# Reading a nanobody interface on a histidine kinase

The surface covered by this nanobody combines exposed loops with neighbouring helices on a histidine kinase from Chloroflexota, possibly a single domain of the protein. All structures and binding outcomes here come from computer modelling, and none is measured.

Target: MTTVSPSTQEARILVVEDDPNNRLVITRLLRLAGVAPENIFETESDAAEYLRAHLPDGVDLVLLDLQLPKKDGYEILQELRDDPIWTKLRVVALTANVMRQDVERARAAGFDGFIGKPIDGRRFSDVLHRLLGGESVWTVM

Starting nanobody: QVQLVESGGALVQPGGSLRLSCAASGFTVGDYYMRWYRQAPGKEREWVAGMYAGSGVTSYEDSVKGRFTISRDDARNTVYLQMNSLKPEDTAVYYCNVFVGGNYWGQGTQVTVSS

Folding the sequences together gives this model.
Amino acid sequence: MTTVSPSTQEARILVVEDDPNNRLVITRLLRLAGVAPENIFETESDAAEYLRAHLPDGVDLVLLDLQLPKKDGYEILQELRDDPIWTKLRVVALTANVMRQDVERARAAGFDGFIGKPIDGRRFSDVLHRLLGGESVWTVM
Amino acid sequence: QVQLVESGGALVQPGGSLRLSCAASGFTVGDYYMRWYRQAPGKEREWVAGMYAGSGVTSYEDSVKGRFTISRDDARNTVYLQMNSLKPEDTAVYYCNVFVGGNYWGQGTQVTVSS
Repeated sequence: MTTVSPSTQEARILVVEDDPNNRLVITRLLRLAGVAPENIFETESDAAEYLRAHLPDGVDLVLLDLQLPKKDGYEILQELRDDPIWTKLRVVALTANVMRQDVERARAAGFDGFIGKPIDGRRFSDVLHRLLGGESVWTVM
Repeated sequence: QVQLVESGGALVQPGGSLRLSCAASGFTVGDYYMRWYRQAPGKEREWVAGMYAGSGVTSYEDSVKGRFTISRDDARNTVYLQMNSLKPEDTAVYYCNVFVGGNYWGQGTQVTVSS
């Protein structure tokens, strides 16, 4: 049964990103949007394993960079979807590949949203709030 | 059905060059993240290089940067690994890999760098 999503301040967010500079940018944007720092979690590529080891109660949103060198972001999504504990997590793709076919592949694979990189800092707070409210946001800019 | 077939592995001397090929079928190489891995005897398989879908942005493991180049030929549905300035530590079985609803690997091609 779906419940009302948490406020931005209460939201627990996992960032899956291997580049430390990209992680800093994303976490700064999350904090500026009002996410409490203690609710921002980071891992490089092992989302399902990280969740089991460190966050057994889950998160409200996963932000997943599709361009990871050692493991395909679509593979990481499938690992989450194949896991009976994590299959319903909301997972939003982050990617520089923003052509219509890239968006359609992400939708067909079962992502719950799509954010094009570079992330527009002026709009990120609104995009995040809509995602946390249960809306599927598919933005390339 | 998805299939990957590597070729081009050989015995070469240090400083030499090789080009590996990965012929793909069952999918279009330009639509997926194509990767090369290698496995030396007694070691775990390690990522070497990748080429992202679409524009073909490339990424490399640090020890091969500047020496190895991944490329693709969309007309032949084939991915290449150009390996220059080869060193004995590059000796390994090289594998091509793609994720298309599941992980697919070729059988590998042996590269041996030895005097």

Residues are numbered sequentially along each chain, without an antibody numbering scheme. The site takes in target loop residues Q67 to D72 and N97, plus helix residues Y74, E75, Q78 and R105. Each round makes substitutions in the binder's running best and is compared with it.

## Round 1: R35K, Y52F, A53E

Is this variant predicted to be a gain, a loss or a wash?

Prediction: A gain, and all three substitutions are carried forward. In CDR2, A53 only grazes target N97, whereas E53 hydrogen-bonds to it through its own backbone and forms a salt bridge with target R105, despite the like charge of target D102 nearby. F52 gives up tyrosine's hydrogen bond to the target L68 backbone but extends its packing from Q67 and L68 to P69, which binder S59 also meets. In CDR1, K35 loses arginine's bonds to target E75 and the K70 backbone. The new CDR2 contacts may outweigh that loss.

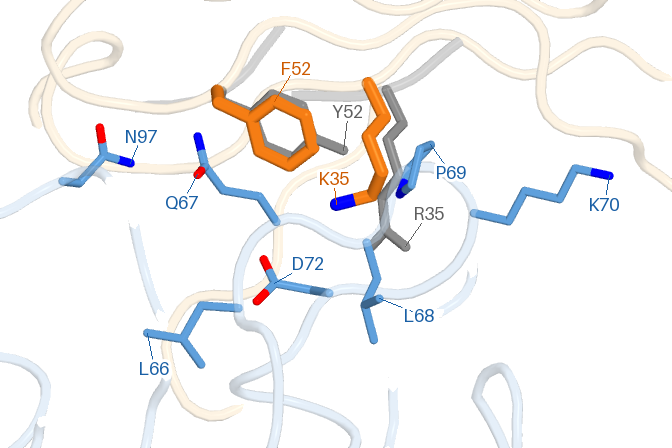
Y52F and R35K beside target Q67 to K70 and D72, with old side chains gray, new ones orange and target residues blue. These views use one predicted model apiece and draw its polar contacts as dashes; the text goes by what most predictions agree on, which may be fewer bonds.

## Round 2: Y33V, S55T

Should we expect gain, loss or no change from Y33V with S55T?

Prediction: A large loss, with no reliable pose. Binder Y33 packs against target P69 and D72 and hydrogen-bonds to the P69 backbone, while S55 in CDR2 merely brushes target N97. Short, nonpolar valine is therefore the likelier culprit.

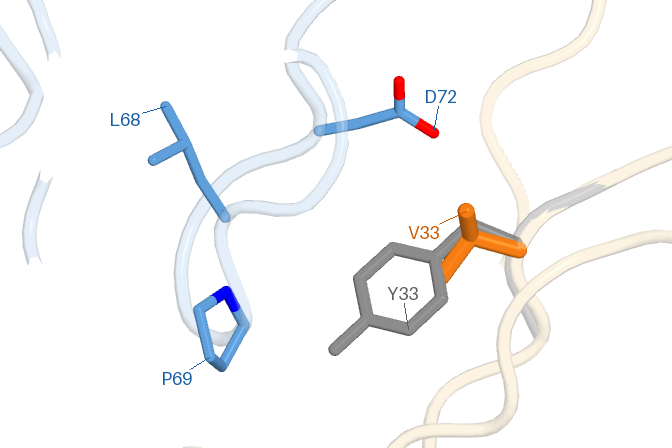
Y33V laid onto the earlier pose, near target L68, P69 and D72.

## Round 3: E53T, F99R

Do E53T and F99R improve predicted binding?

Prediction: No, it is far worse, and the placement becomes uncertain. Threonine removes the charge that pairs with target R105. In CDR3, flexible arginine replaces a ring resting on target D72, Y74, E75 and Q78. Either could be responsible.

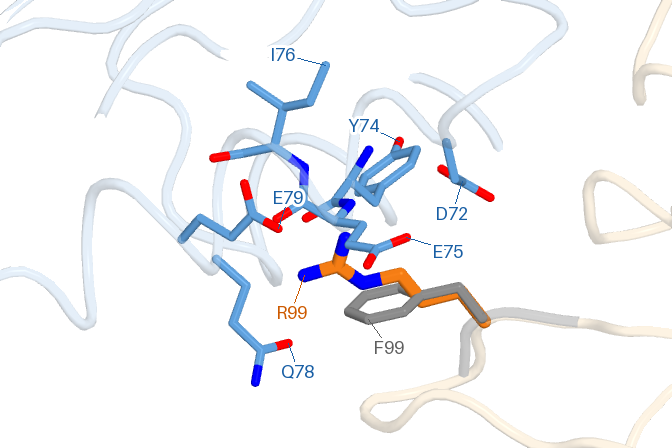
F99R laid onto the earlier pose, near target D72, Y74, E75 and Q78.

## Round 4: S59N, F99W

What is the expected effect of S59N with F99W on binding?

Prediction: Decline, a steep one that leaves no trustworthy pose. Both side chains grow, one in CDR2 against target P69 and the other against the helix bearing target Y74. Crowding is a plausible cause.

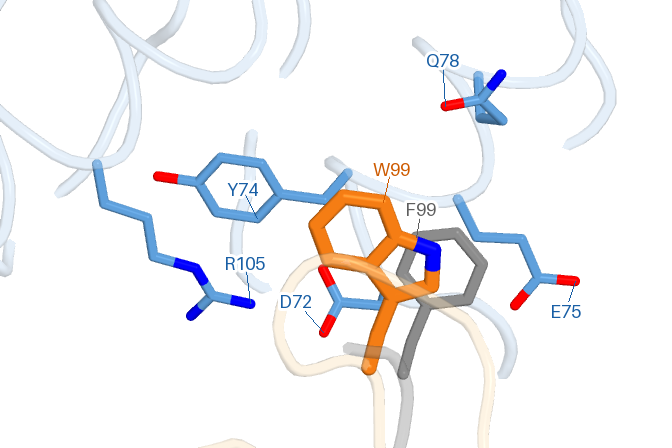
F99W with target D72, Y74, E75 and Q78.

## Round 5: F99K, N103K

Is the F99K, N103K variant predicted to bind more strongly?

Prediction: No, it appears much weaker and has no settled pose. Lysines might seem to suit target D72 and E75, but they replace both F99's ring and the CDR3 amide, N103, that hydrogen-bonds to E75. Opposite charge alone seems a poor replacement.

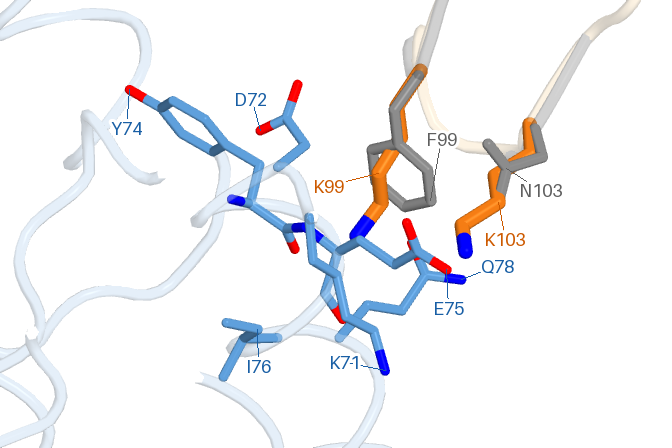
F99K and N103K laid onto the earlier pose, near target D72, Y74 and E75.

## Round 6: G101V, N103W

Do G101V and N103W model as a gain, a loss or a wash?

Prediction: A heavy loss, without dependable docking. Binder G101 lies lightly against target Q78, and valine may stiffen CDR3 there. Tryptophan puts a bulky ring where a small amide bonds to target E75.

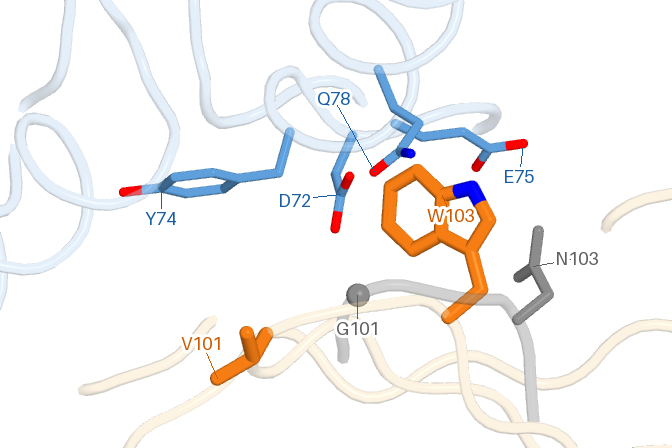
N103W and G101V with target Y74, E75 and Q78.

## Round 7: D31N, F52V

Is gain, loss or no change expected from D31N with F52V?

Prediction: A large loss, and the pose is unresolved. D31 in CDR1 only skims target Q101 and R105, whereas F52 covers target Q67 to P69. Shrinking that ring probably matters more than neutralizing the aspartate.

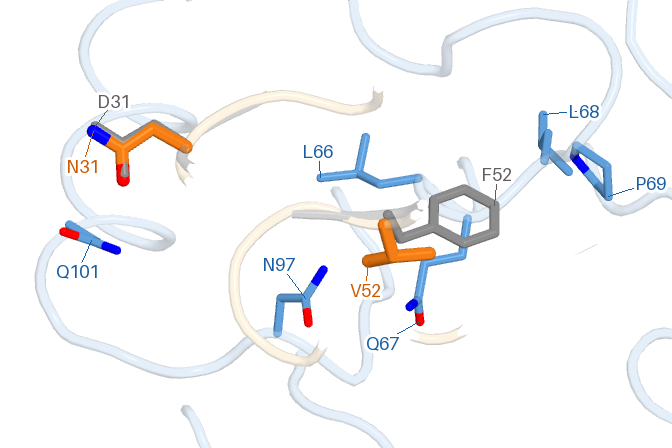
F52V and D31N laid onto the earlier pose, near target Q67 to P69 and Q101.

## Round 8: F52Y, V100I

Do F52Y and V100I make the modelled binder hold the target better?

Prediction: No, it binds worse. Y52 adds hydrogen bonds to the backbones of target Q67 and L68, but both it and binder S59 lose their packing on P69. Neither valine nor isoleucine at CDR3 position 100 makes steady contact. The added bonds may not repay the lost packing.

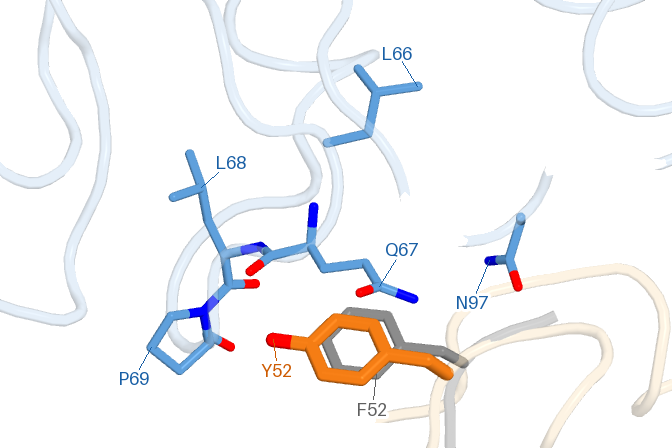
F52Y with target Q67, L68 and P69.

## Round 9: Y33F, N103Q

What verdict describes the predicted effect of Y33F with N103Q?

Prediction: Decline, and a severe one, with no credible pose. Phenylalanine lacks the hydroxyl that can bond to the target P69 backbone, while glutamine lengthens the amide facing target E75. This round alone cannot separate them.

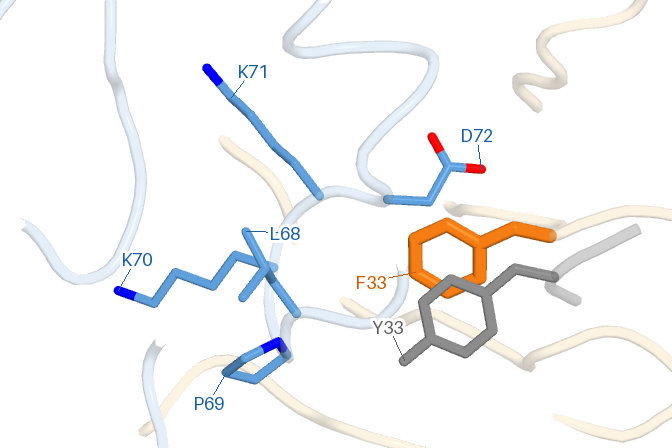
Y33F with target P69, K70 and D72.

## Round 10: F52I, G101S

Is stronger binding predicted for F52I with G101S?

Prediction: No, it appears far weaker and cannot be placed reliably. Isoleucine is hydrophobic but offers no flat face to target Q67 to P69. Serine may also restrict CDR3 near target Q78.

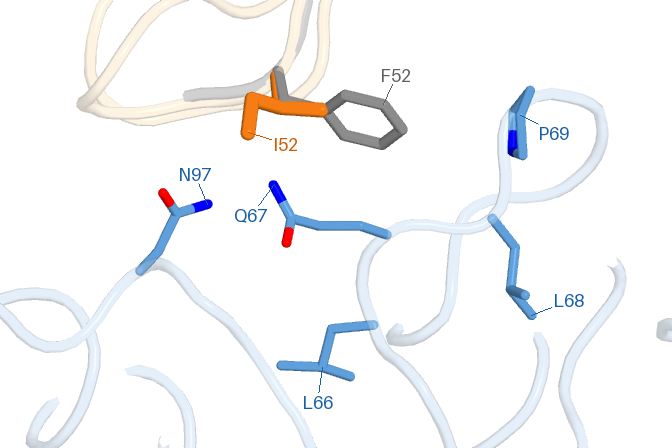
F52I laid onto the earlier pose, near target Q67, L68 and P69.

## Round 11: F52W, E53T

Are F52W and E53T expected to bring a gain, a loss or a wash?

Prediction: A major loss, with the docking in doubt. Tryptophan may be too large for the loop around target L68, but threonine again removes the partner of target R105, so the blame is unresolved.

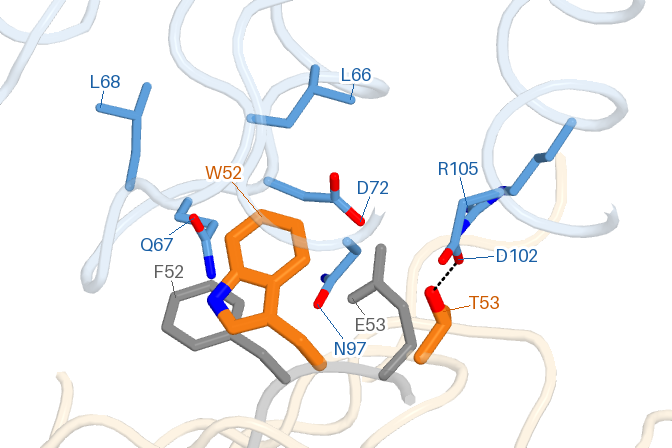
F52W and E53T with target Q67, L68, N97 and R105.

## Round 12: Y32L, K35P, F99N

Does the model give gain, loss or no change for this trio?

Prediction: A large loss, and no convincing pose. The binder gives up its rings against target R105 and the Y74 helix. Proline at position 35, which has only slight contact with target P69 and D72, may also distort the binder's strand.

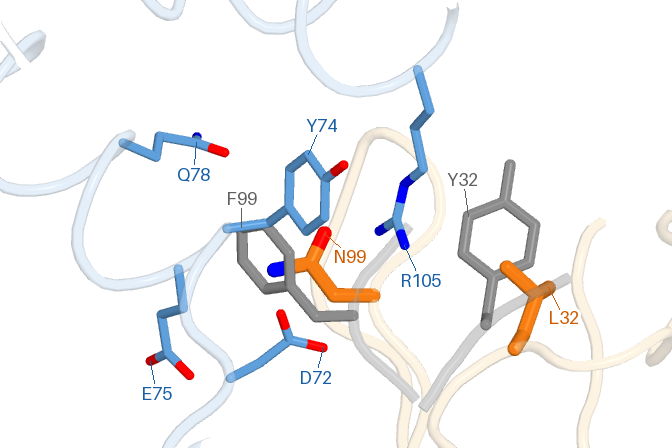
F99N and Y32L laid onto the earlier pose, near target Y74, E75, Q78 and R105.

## Round 13: Y32E, N103H

Do Y32E and N103H raise predicted binding?

Prediction: No, it falls sharply, and the pose is unreliable. Glutamate replaces the CDR1 ring packed against target R105, and histidine may not reproduce the amide's bond to target E75.

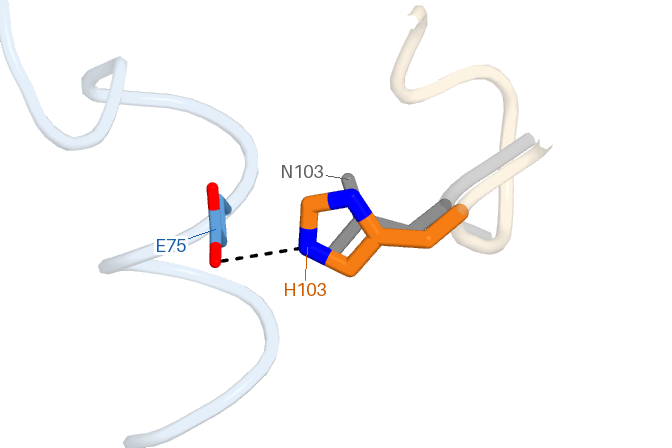
N103H with target E75.

## Round 14: V57R, N103Q

What do V57R and N103Q do to modelled binding?

Prediction: Improvement, so both join the running best. In CDR2, V57 has no steady contact, but the longer R57 hydrogen-bonds to target Q67. Q103 keeps the bond to target E75. Binder K35 now forms a salt bridge with E75 and a hydrogen bond to the target K70 backbone. These gains apparently outweigh lost packing of S59 on target P69 and F99 on target D72. Since N103Q is tolerated here, Y33F becomes the main suspect in round 9.

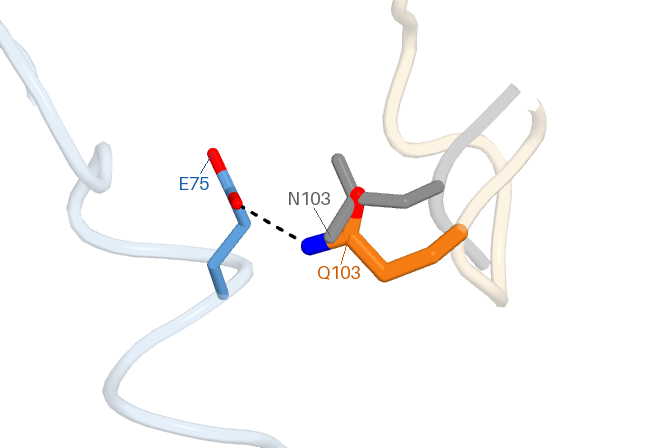
N103Q with target E75.

## Round 15: Y32E, S59K

Is the Y32E, S59K variant predicted to bind more tightly?

Prediction: No, it appears weaker. E32 trades ring packing for a salt bridge with target R105. K59 packs on target P69, which serine only grazes, and pairs with target D18. The contacts do not explain the decline, though exposed salt bridges often repay little of the cost of shedding water.

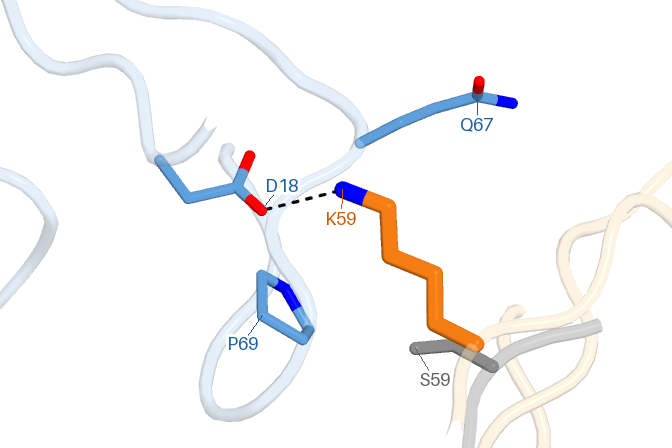
S59K with target D18, Q67 and P69.

## Round 16: Y33H, V100I

Is the forecast for Y33H with V100I a gain, a loss or a wash?

Prediction: A gain, and both are kept. H33 exchanges tyrosine's packing and its bond to the target P69 backbone for a hydrogen bond to target D72. Binder K35 gains packing on target K70, F52 on P69, and the E53 backbone bonds to Q67, although framework Y37 loses its bond to the K70 backbone. I100 still makes no steady contact, so histidine is the likelier contributor.

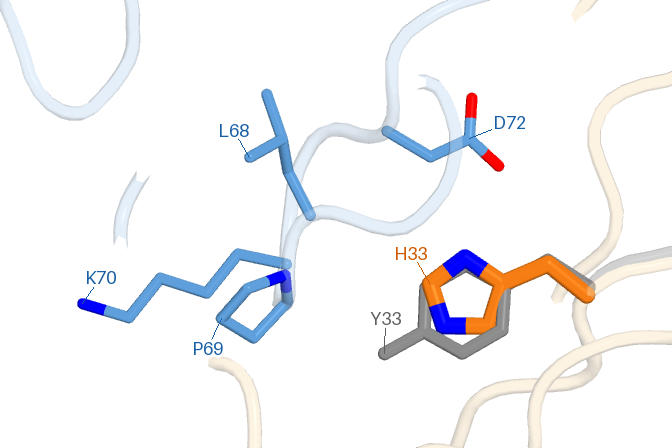
Y33H with target P69, K70 and D72.

## Round 17: Y32T, F99H

Should Y32T with F99H give a computed gain, loss or no change?

Prediction: A loss, so the running best stands. T32 scarcely reaches target R105, although the binder's D31 backbone now bonds to it. H99 keeps packing on target Y74 and E75 but loses Q78. Both smaller side chains cover less surface, which may explain the result.

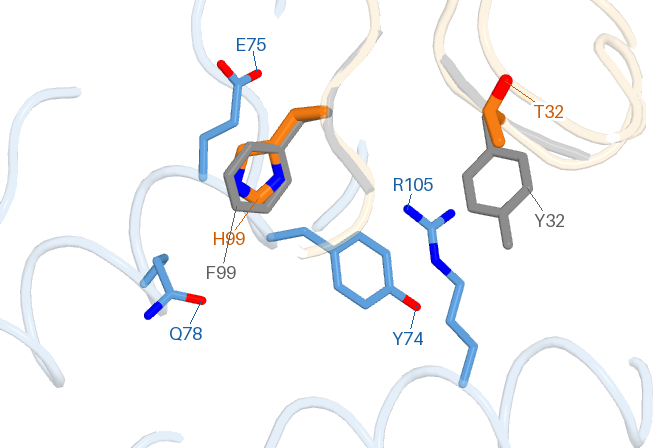
F99H and Y32T with target Y74, E75, Q78 and R105.

## What this target wants from a binder

The best design comes from round 16 and carries Y33H, R35K, Y52F, A53E, V57R, V100I and N103Q. Its predicted binding is far better than the start's, with a confidently modelled interface.

Final nanobody: QVQLVESGGALVQPGGSLRLSCAASGFTVGDYHMKWYRQAPGKEREWVAGMFEGSGRTSYEDSVKGRFTISRDDARNTVYLQMNSLKPEDTAVYYCNVFIGGQYWGQGTQVTVSS

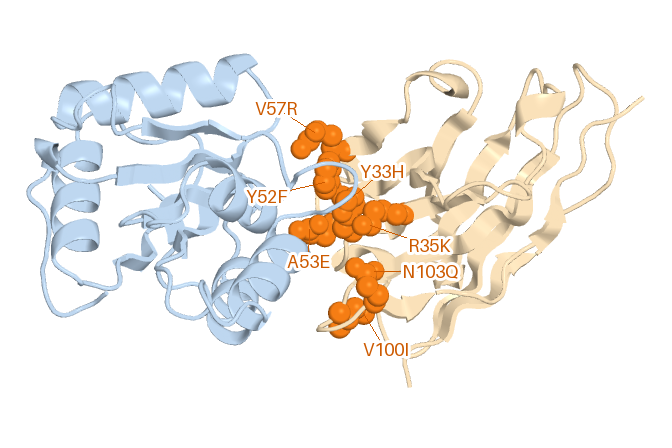
The final complex, with the target pale blue, the binder pale orange and side chains that differ from the start as orange spheres.

The predictions favor aromatic packing at three binder positions: F52 on target Q67 to P69, F99 on target Y74, E75 and Q78, and Y32 on target R105. Framework W47 adds packing on target P69 and K70.

Around these rings, they favor well-placed polar groups. Position 33 suits a ring that can hydrogen-bond, as H33 does to target D72. Binder K35 and an amide at 103 engage target E75, R57 reaches the target Q67 backbone, and E53 bonds through its own backbone to target Q67 and N97.

Substitutions never tried alone can be judged only tentatively. With that limit, the predictions argue against replacing Y32 or F99, aliphatic side chains or tryptophan at 52, nonpolar ones at 33, threonine at 53, enlarging G101, and lysine or rings at 103.